Designing a nanobody against RNA-binding protein 25

A tryptophan sits amid the helical site studied here on RNA-binding protein 25, with arginines, lysines and a hydrophobic patch nearby. All structures and binding outcomes below come from computation, not measurement.

Target sequence: MGHHHHHHMKRKHIKSLIEKIPTAKPELFAYPLDWSIVDSILMERRIRPWINKKIIEYIGEEEATLVDFVCSKVMAHSSPQSILDDVAMVLDEEAEVFIVKMWRLLIYETEAKKIGLVK

Starting nanobody: QVQLVESGGGLVQVGGSLRLSCVVSGSDFEDSGVGWYRQAPGKRREMVADIFSVVSIDYAGSVKGRFTISRDNAKKTSYLQMNNVKPEDTGVYYCRLYDRGSYWGQGTQVTVSS

Co-folded model of the target and the binder:
């Protein structure tokens, strides 16, 4: 099969993208995130629902103030280490896992949008 | 209007397997996270698994290694493959769509018998 299969080419690009996203924290936090793609629509539709779900998992209840805080820090282009340090005051040991996963999600969503894999 | 319809529940023997499906209509399914929750009698509804993207898949510790969540965006469907089921997996399984708010299905009963 040649390159005429749109769905096959899309899956190949997704797999290639995932393989490029760093797994180790130092490389992940140094990744040049394209902040121009991180807008209020991306945050409200894709990132904030995930943040809310994770915070409920860690705290055991809804905590809108913490969710709003994390979202505002991302929209302000704060470094991932800075956000980690701030949320560690509340999430303790879980803060690192939380921010690492959040950054992987941010990188994937922004890079996928740049190459047309998502809207 | 967003609708979620679960199916595939039923009676399954301990150690067996079952596959649940959740068909979503009335939304841009691919733009949202999707998850599976369960509720046993007298207990709170608990998260079982969810998937926001290929890099964001989570499982409850009690099902990790036994259950697999997946999605087919072309069919607007999420799947929960349940392997090596245990009596404590008995409950009503709900599909959840994470879209600005949350949308839930009506649930499908899973009963694990010895």
């Amino acid at each position: 099969m040649g390159h005429h299969h749109h769905h096959h080419m899309k899956r190949k690009h997704i797999k290639s993208l995932i393989e490029k996203i760093p797994t180790a924290k130092p490389e992940l936090f140094a990744y040049p995130l394209d902040w121009s793609i991180v807008d209020s629509i991306l945050m409200e539709r894709r990132i904030r629902p995930w943040i809310n779900k994770k915070i409920i998992e860690y705290i055991g209840e809804e905590e809108a103030t913490l969710v709003d805080f994390v979202c505002s820090k991302v929209m302000a282009h704060s470094s991932p280490q800075s956000i980690l340090d701030d949320v560690a005051m509340v999430l303790d040991e879980e803060a690192e896992v939380f921010i690492v996963k959040m950054w992987r999600l941010l990188i994937y969503e922004t890079e996928a949008k740049k190459i047309g894999l998502v809207k | 209007q967003v609708q979620l319809v679960e199916s595939g529940g039923g009676l399954v023997q301990v150690g067996g397997s079952l596959r649940l499906s959740c068909v979503v209509s009335g939304s841009d399914f691919e733009d949202s996270g999707v998850g599976w929750y369960r509720q046993a009698p007298g207990k709170r509804r608990e998260m079982v698994a969810d998937i926001f993207s290929v890099v964001s898949i989570d499982y409850a510790g009690s099902v990790k290694g036994r259950f697999t969540i997946s999605r087919d965006n072309a069919k607007k469907t999420s799947y929960l493959q349940m392997n090596n089921v245990k009596p404590e997996d008995t409950g009503v399984y709900y599909c959840r769509l994470y879209d600005r708010g949350s949308y839930w299905g009506q649930g499908t009963q899973v009963t694990v018998s010895s």

Numbering runs sequentially along each chain, not by an antibody scheme. Swaps are always in the binder, and each step builds on, and is compared with, the best design so far.

1. Q: V55 in CDR2 rests on target I18 and Y108, while R100 in CDR3 grazes target E44. Is V55Q/R100K predicted to outperform the starting design? A: No, it underperforms. Q55 adds target I21 and a hydrogen bond to R104, and K100 forms a salt bridge with target E44. Placing an amide in a hydrophobic patch may cost more than these contacts repay.

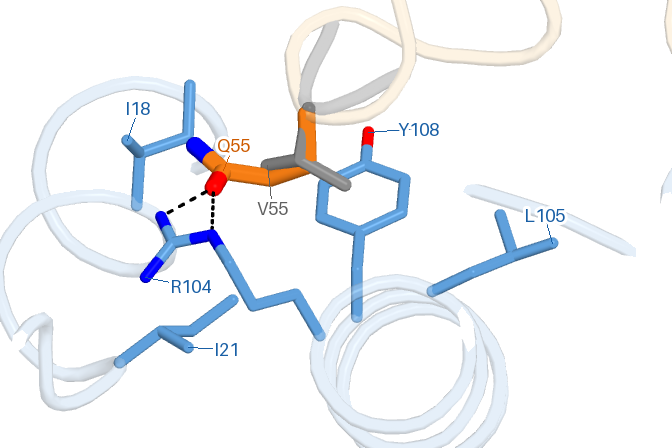
V55Q beside target I18, I21, R104 and Y108, with the old side chain gray, the new one orange and target residues blue. The close-ups each come from a single predicted structure, whose polar contacts are dashed; some don't hold up in repeat predictions, and the text doesn't count them.

2. Q: Would V55M alone, against target I18 and Y108, tighten or loosen the modelled grip? A: Loosen it greatly. No reliable pose emerges. Methionine is also hydrophobic, so valine's compact shape probably matters.

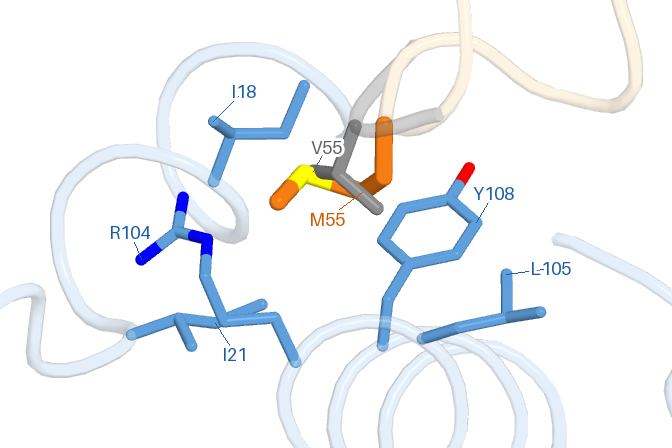
V55M beside target I18, L105 and Y108.

3. Q: S32 in CDR1 brushes target R46, and S56 in CDR2 hydrogen-bonds to target W50. Is S32G/S56F likely to strengthen predicted binding? A: No, it probably weakens it sharply. The binder's placement becomes uncertain. Phenylalanine may crowd the tryptophan, or glycine may slacken CDR1.

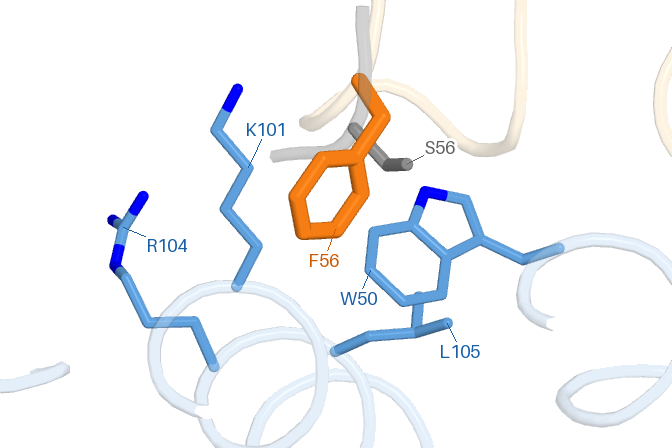
S56F near target W50, K101 and L105.

4. Q: F52 in CDR2 lies against target P49, W50 and K53, and R100 grazes target E44. In which direction does F52W/R100S push predicted binding? A: Downward. W52 keeps the same partners, S100 has no steady contact, and binder D58 loses its salt bridge to target K53. The larger ring may displace that lysine, though either swap could be responsible.

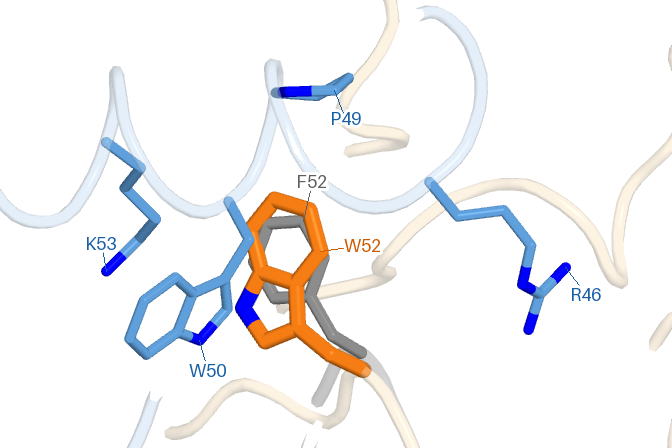
F52W against target P49, W50 and K53.

5. Q: D31 in CDR1 forms salt bridges with target R45 and R46, as D58 in CDR2 does with target K53, K54 and K101. Would D31Y/D58E be expected to raise or lower binding? A: Raise it, most likely, and both swaps are kept. Y31 lies against both arginines, E58 retains all three lysines, and binder D99 and R100 now engage target R45. Glutamate's reach or the rearrangement around R45 may help.

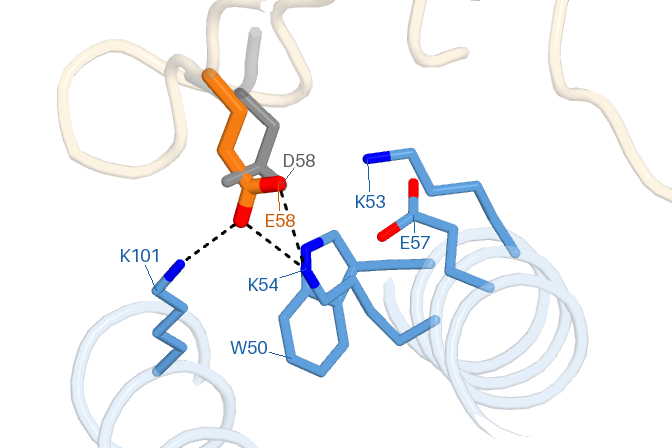
D58E among target K53, K54, E57 and K101.

6. Q: D28 in CDR1 now forms a salt bridge with target R45, and binder R100 leans on that arginine despite their like charges. Is D28R/R100K predicted to outperform the best design so far? A: No, it underperforms badly. R28 sits near target K119, and K100 only skims target E44. Trading attraction for repulsion at position 28 is a plausible cause.

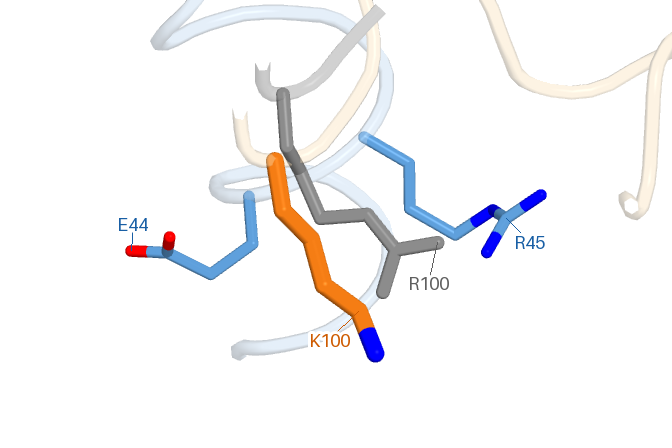
R100K near target E44 and R45.

7. Q: Binder S56 hydrogen-bonds to target W50. Would S56P tighten or loosen the modelled grip? A: Loosen it greatly. There is no dependable pose to inspect, but proline restricts the backbone and may distort CDR2.

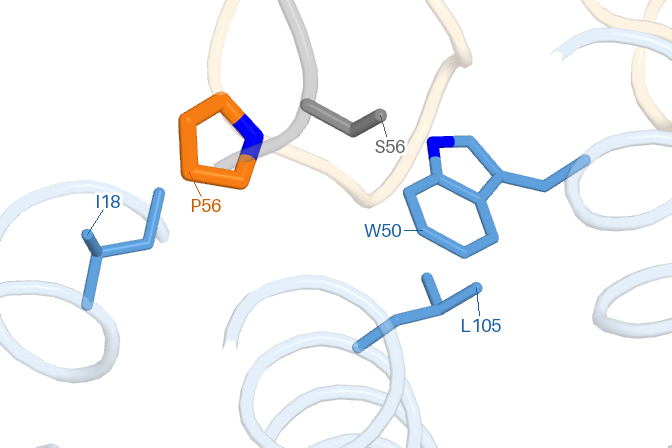
S56P near target I18, W50 and L105.

8. Q: Is S56A, at the same hydrogen bond to target W50, likely to strengthen predicted binding? A: Yes, likely, and it is carried forward. A56 lightly touches target W50 and L105. Binder S53 trades target Y108 for a hydrogen bond to E109, while binder E58 loses its bridge to target K53. The hydroxyl at 56 seems dispensable, and a methyl group may let the loop settle better.

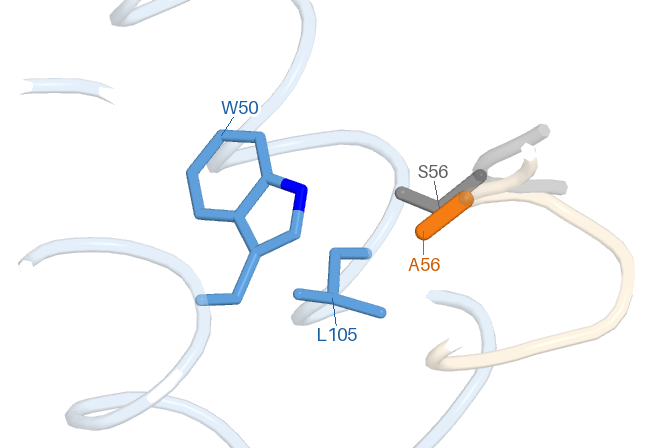
S56A beside target W50 and L105.

9. Q: Y98 in CDR3 just reaches target P49 and K53. In which direction does Y98F push predicted binding? A: Nowhere; it stays about level, and the swap is not kept. F98 rests on target K53, and binder E58 regains its bridge to that lysine. The tyrosine hydroxyl apparently contributes little.

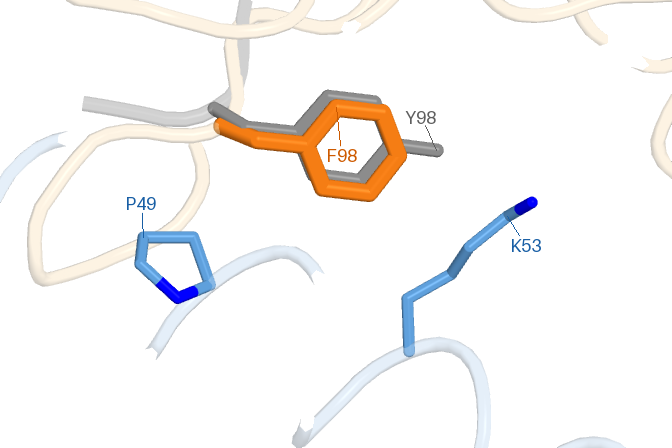
Y98F near target P49 and K53.

10. Q: A56 brushes target W50 and L105, Y98 brushes target P49 and K53, and G101 in CDR3 has no steady partner. Would A56D/Y98F/G101R be expected to raise or lower binding? A: Lower it, most likely. The pose shifts: D56 hydrogen-bonds to target W50, F98 meets target K53, I56 and E57, and R101 reaches target E62. Binder D28 loses its bridge to target R45 and binder F52 leaves target K53, which may outweigh the gains.

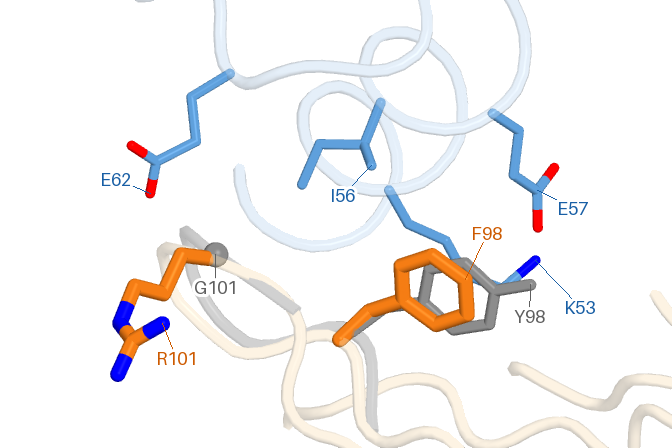
Y98F and G101R with target K53, I56, E57 and E62, the old binder overlaid on the new pose.

11. Q: E30 in CDR1 makes a backbone hydrogen bond to target R46, and V54 in CDR2 nestles against target I14, I18 and Y108. Is E30T/V54F predicted to outperform the best design so far? A: No, it underperforms. T30 preserves the backbone bond, but F54 loses target I18. The links from binder D28 to target R45 and binder S53 to target E109 also go, although others form. The ring may be too bulky for this patch.

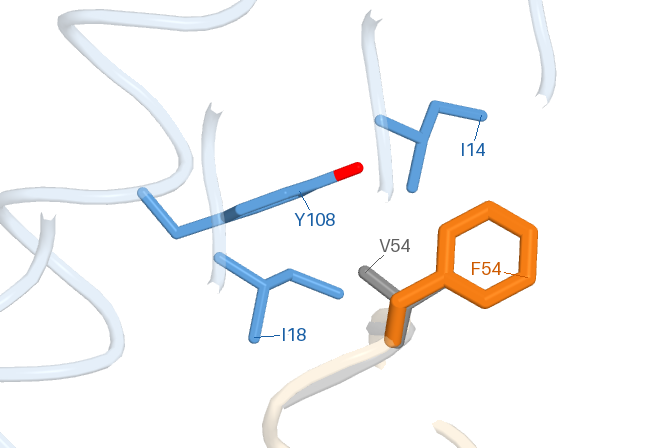
V54F against target I14, I18 and Y108.

12. Q: Y31 now lies against target R45 and K119, Y98 skims target P49 and K53, and R100 holds its positive charge near target R45. Would Y31K/Y98F/R100P tighten or loosen the modelled grip? A: Tighten it, and all three swaps are kept. K31 lies along target I41 and R45, P100 rests on R45, and F98 makes only light contact. Binder S32 and the D28 backbone hydrogen-bond to R45 as the D28 salt bridge goes, and binder F52 gains a backbone bond to target R46. Relief of repulsion at position 100 may help, but no swap is isolated here.

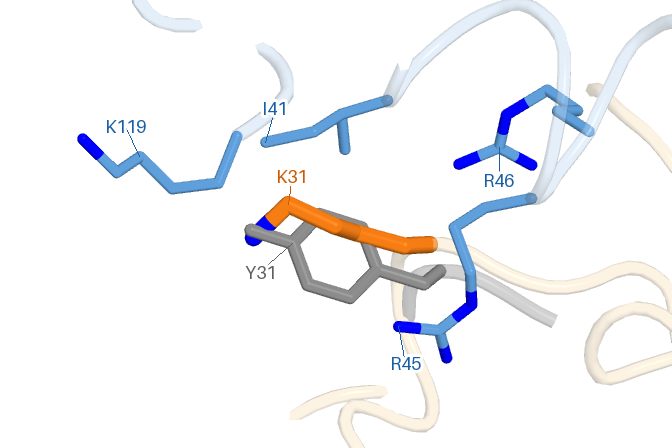
Y31K among target I41, R45, R46 and K119.

13. Q: Binder K31 touches target I41 and R45. Is K31E likely to strengthen predicted binding? A: No, it probably weakens it severely. E31 gives up I41 but forms a salt bridge with R45, and binder E30 gains one with target K119. These attractive contacts do not explain the drop.

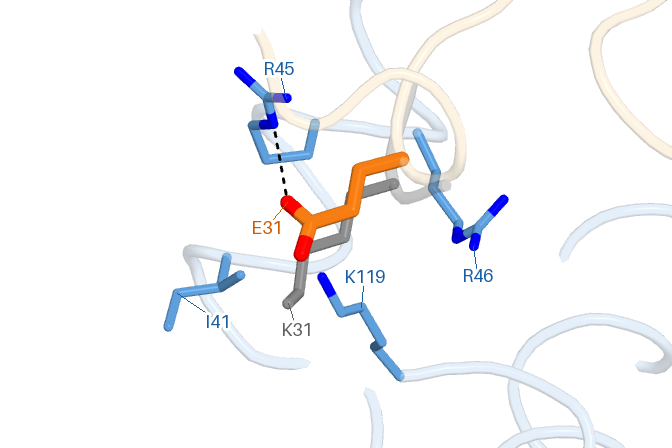
K31E among target I41, R45, R46 and K119.

14. Q: S32 hydrogen-bonds to target R45, while V54 and V55 together cover target I18, L105 and Y108. In which direction does S32D/V54L/V55I push predicted binding? A: Steeply downward. D32 bridges to target R45, L54 trades target Y108 for I14, and I55 trades target I18 for I21 and R104. Binder D28, K31 and S53 lose their respective links to target R45, I41 and E109, suggesting that both loops fit less well.

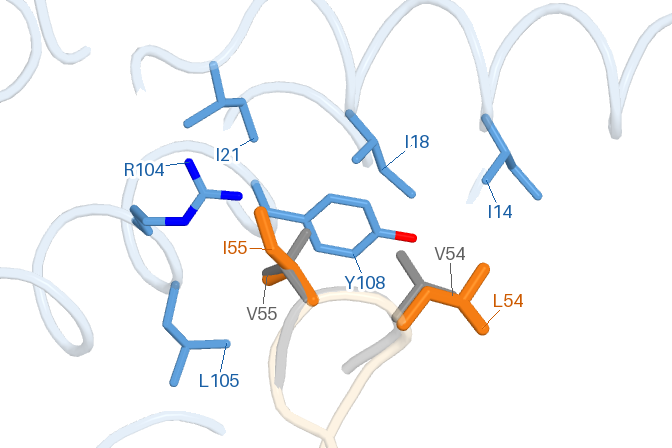
V54L and V55I near target I14, I18, I21 and Y108.

15. Q: Would S32E alone, replacing the serine bonded to target R45, be expected to raise or lower binding? A: Lower it, most likely by a lot. E32 merely grazes target R46, binder D28 loses its backbone bond to target R45, and binder K31 leaves target I41. Glutamate may be too long for this niche, despite its complementary charge.

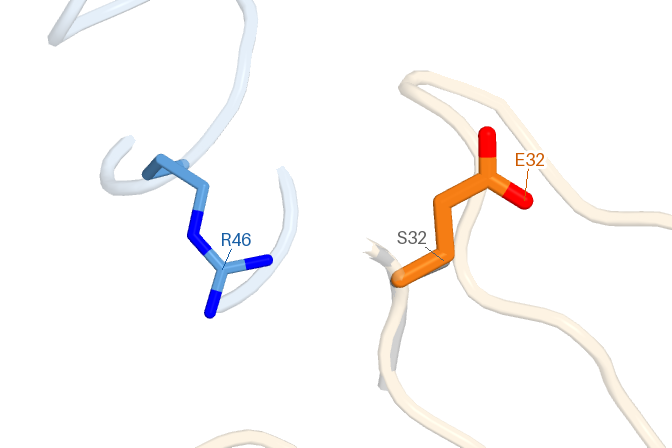
S32E near target R46, the old binder overlaid on the new pose.

16. Q: K31 rests on target I41 and R45, and D50 in CDR2 forms a salt bridge with target K53. Is K31G/D50Q predicted to outperform the best design so far? A: No, it falls far short. CDR1 rearranges, with G31 making a backbone bond to target R46. Q50 scarcely reaches target K53, and binder F52 loses that lysine. Both the missing charge and a more flexible loop could contribute.

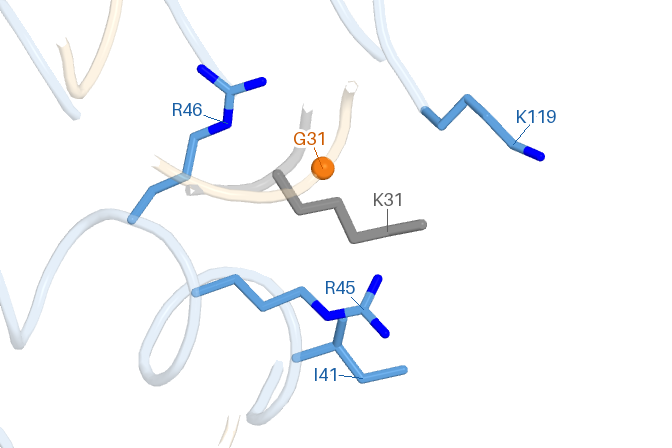
K31G near target I41, R45 and R46.

17. Q: K31 touches target I41 and R45, and F52 covers target P49, W50 and K53. Would K31L/F52G tighten or loosen the modelled grip? A: Loosen it greatly. No trustworthy pose remains. Removing the central aromatic ring is the likelier cause, though leucine is not tested separately.

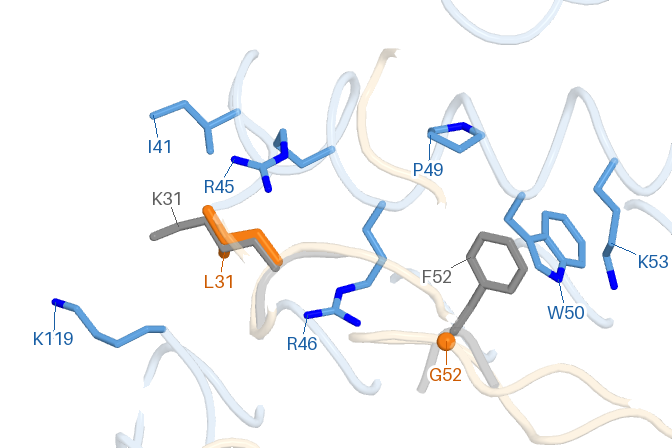
K31L and F52G with target I41, R45, P49, W50 and K53, the variant overlaid on the earlier pose.

18. Q: S32 bonds to target R45, D50 pairs with target K53, and V55 sits on target I18, L105 and Y108. Is S32Q/D50E/V55T likely to strengthen predicted binding? A: No, it probably weakens it sharply. The binder cannot be placed with confidence. Longer side chains at 32 and 50, or a hydroxyl in the hydrophobic patch, might each disturb the fit.

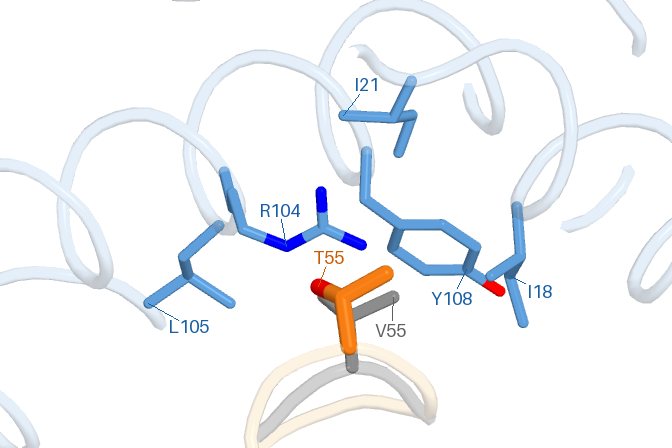
V55T beside target I18, L105 and Y108.

19. Q: S53 hydrogen-bonds to target E109, V55 covers target I18, L105 and Y108, and E58 bridges to target K53, K54 and K101. Would S53N/V55I/E58D be expected to raise or lower binding? A: Lower it, most likely. N53 keeps target E109 and adds Y108, I55 exchanges target L105 for R104, and D58 misses target K101. Shorter reach may matter, although aspartate does reach K101 in the starting design.

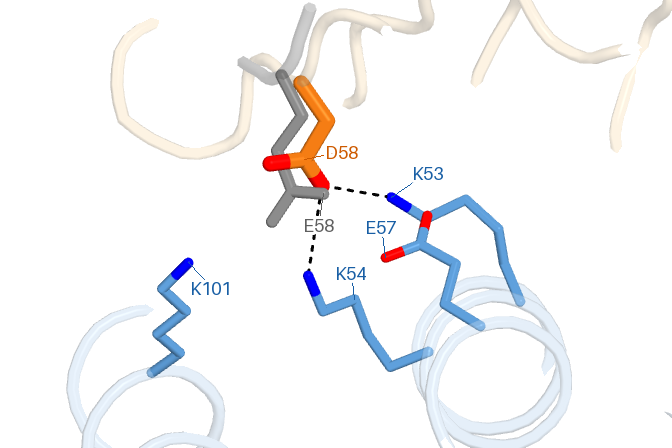
E58D among target K53, K54, E57 and K101.

The best design overall comes from step 12 and carries D31K/S56A/D58E/Y98F/R100P relative to the start. Its interface is confidently modelled, and its predicted binding is far better than the starting nanobody's.

Final sequence: QVQLVESGGGLVQVGGSLRLSCVVSGSDFEKSGVGWYRQAPGKRREMVADIFSVVAIEYAGSVKGRFTISRDNAKKTSYLQMNNVKPEDTGVYYCRLFDPGSYWGQGTQVTVSS

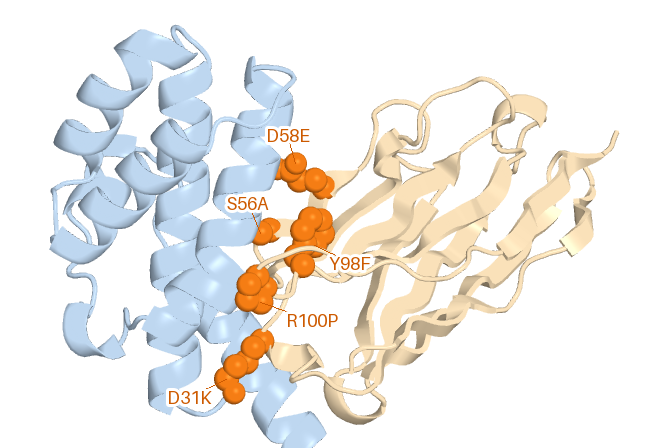
The final complex, with the target pale blue, the binder pale orange and side chains that differ from the start as orange spheres.

The predictions favor a closely fitted CDR2. Binder F52 covers target P49, W50 and K53, compact valines at 54 and 55 meet the patch around target I18 and Y108, and a small alanine suits 56. Binder S53 bonds to target E109, while acids at 50 and 58 face the target's lysines, with glutamate at 58 in the better designs.

Around target R45, the predictions favor fit over added negative charge: binder lysine at 31, serine at 32 and proline at 100, with D99 supplying a salt bridge. Position 98 accepts tyrosine or phenylalanine. Single swaps argue against glutamate at 31 or 32, methionine at 55 and proline at 56. Combined swaps warn, less directly, against replacing F52, enlarging 54 or 56, making 55 polar, neutralizing 50 or putting a positive charge at 28.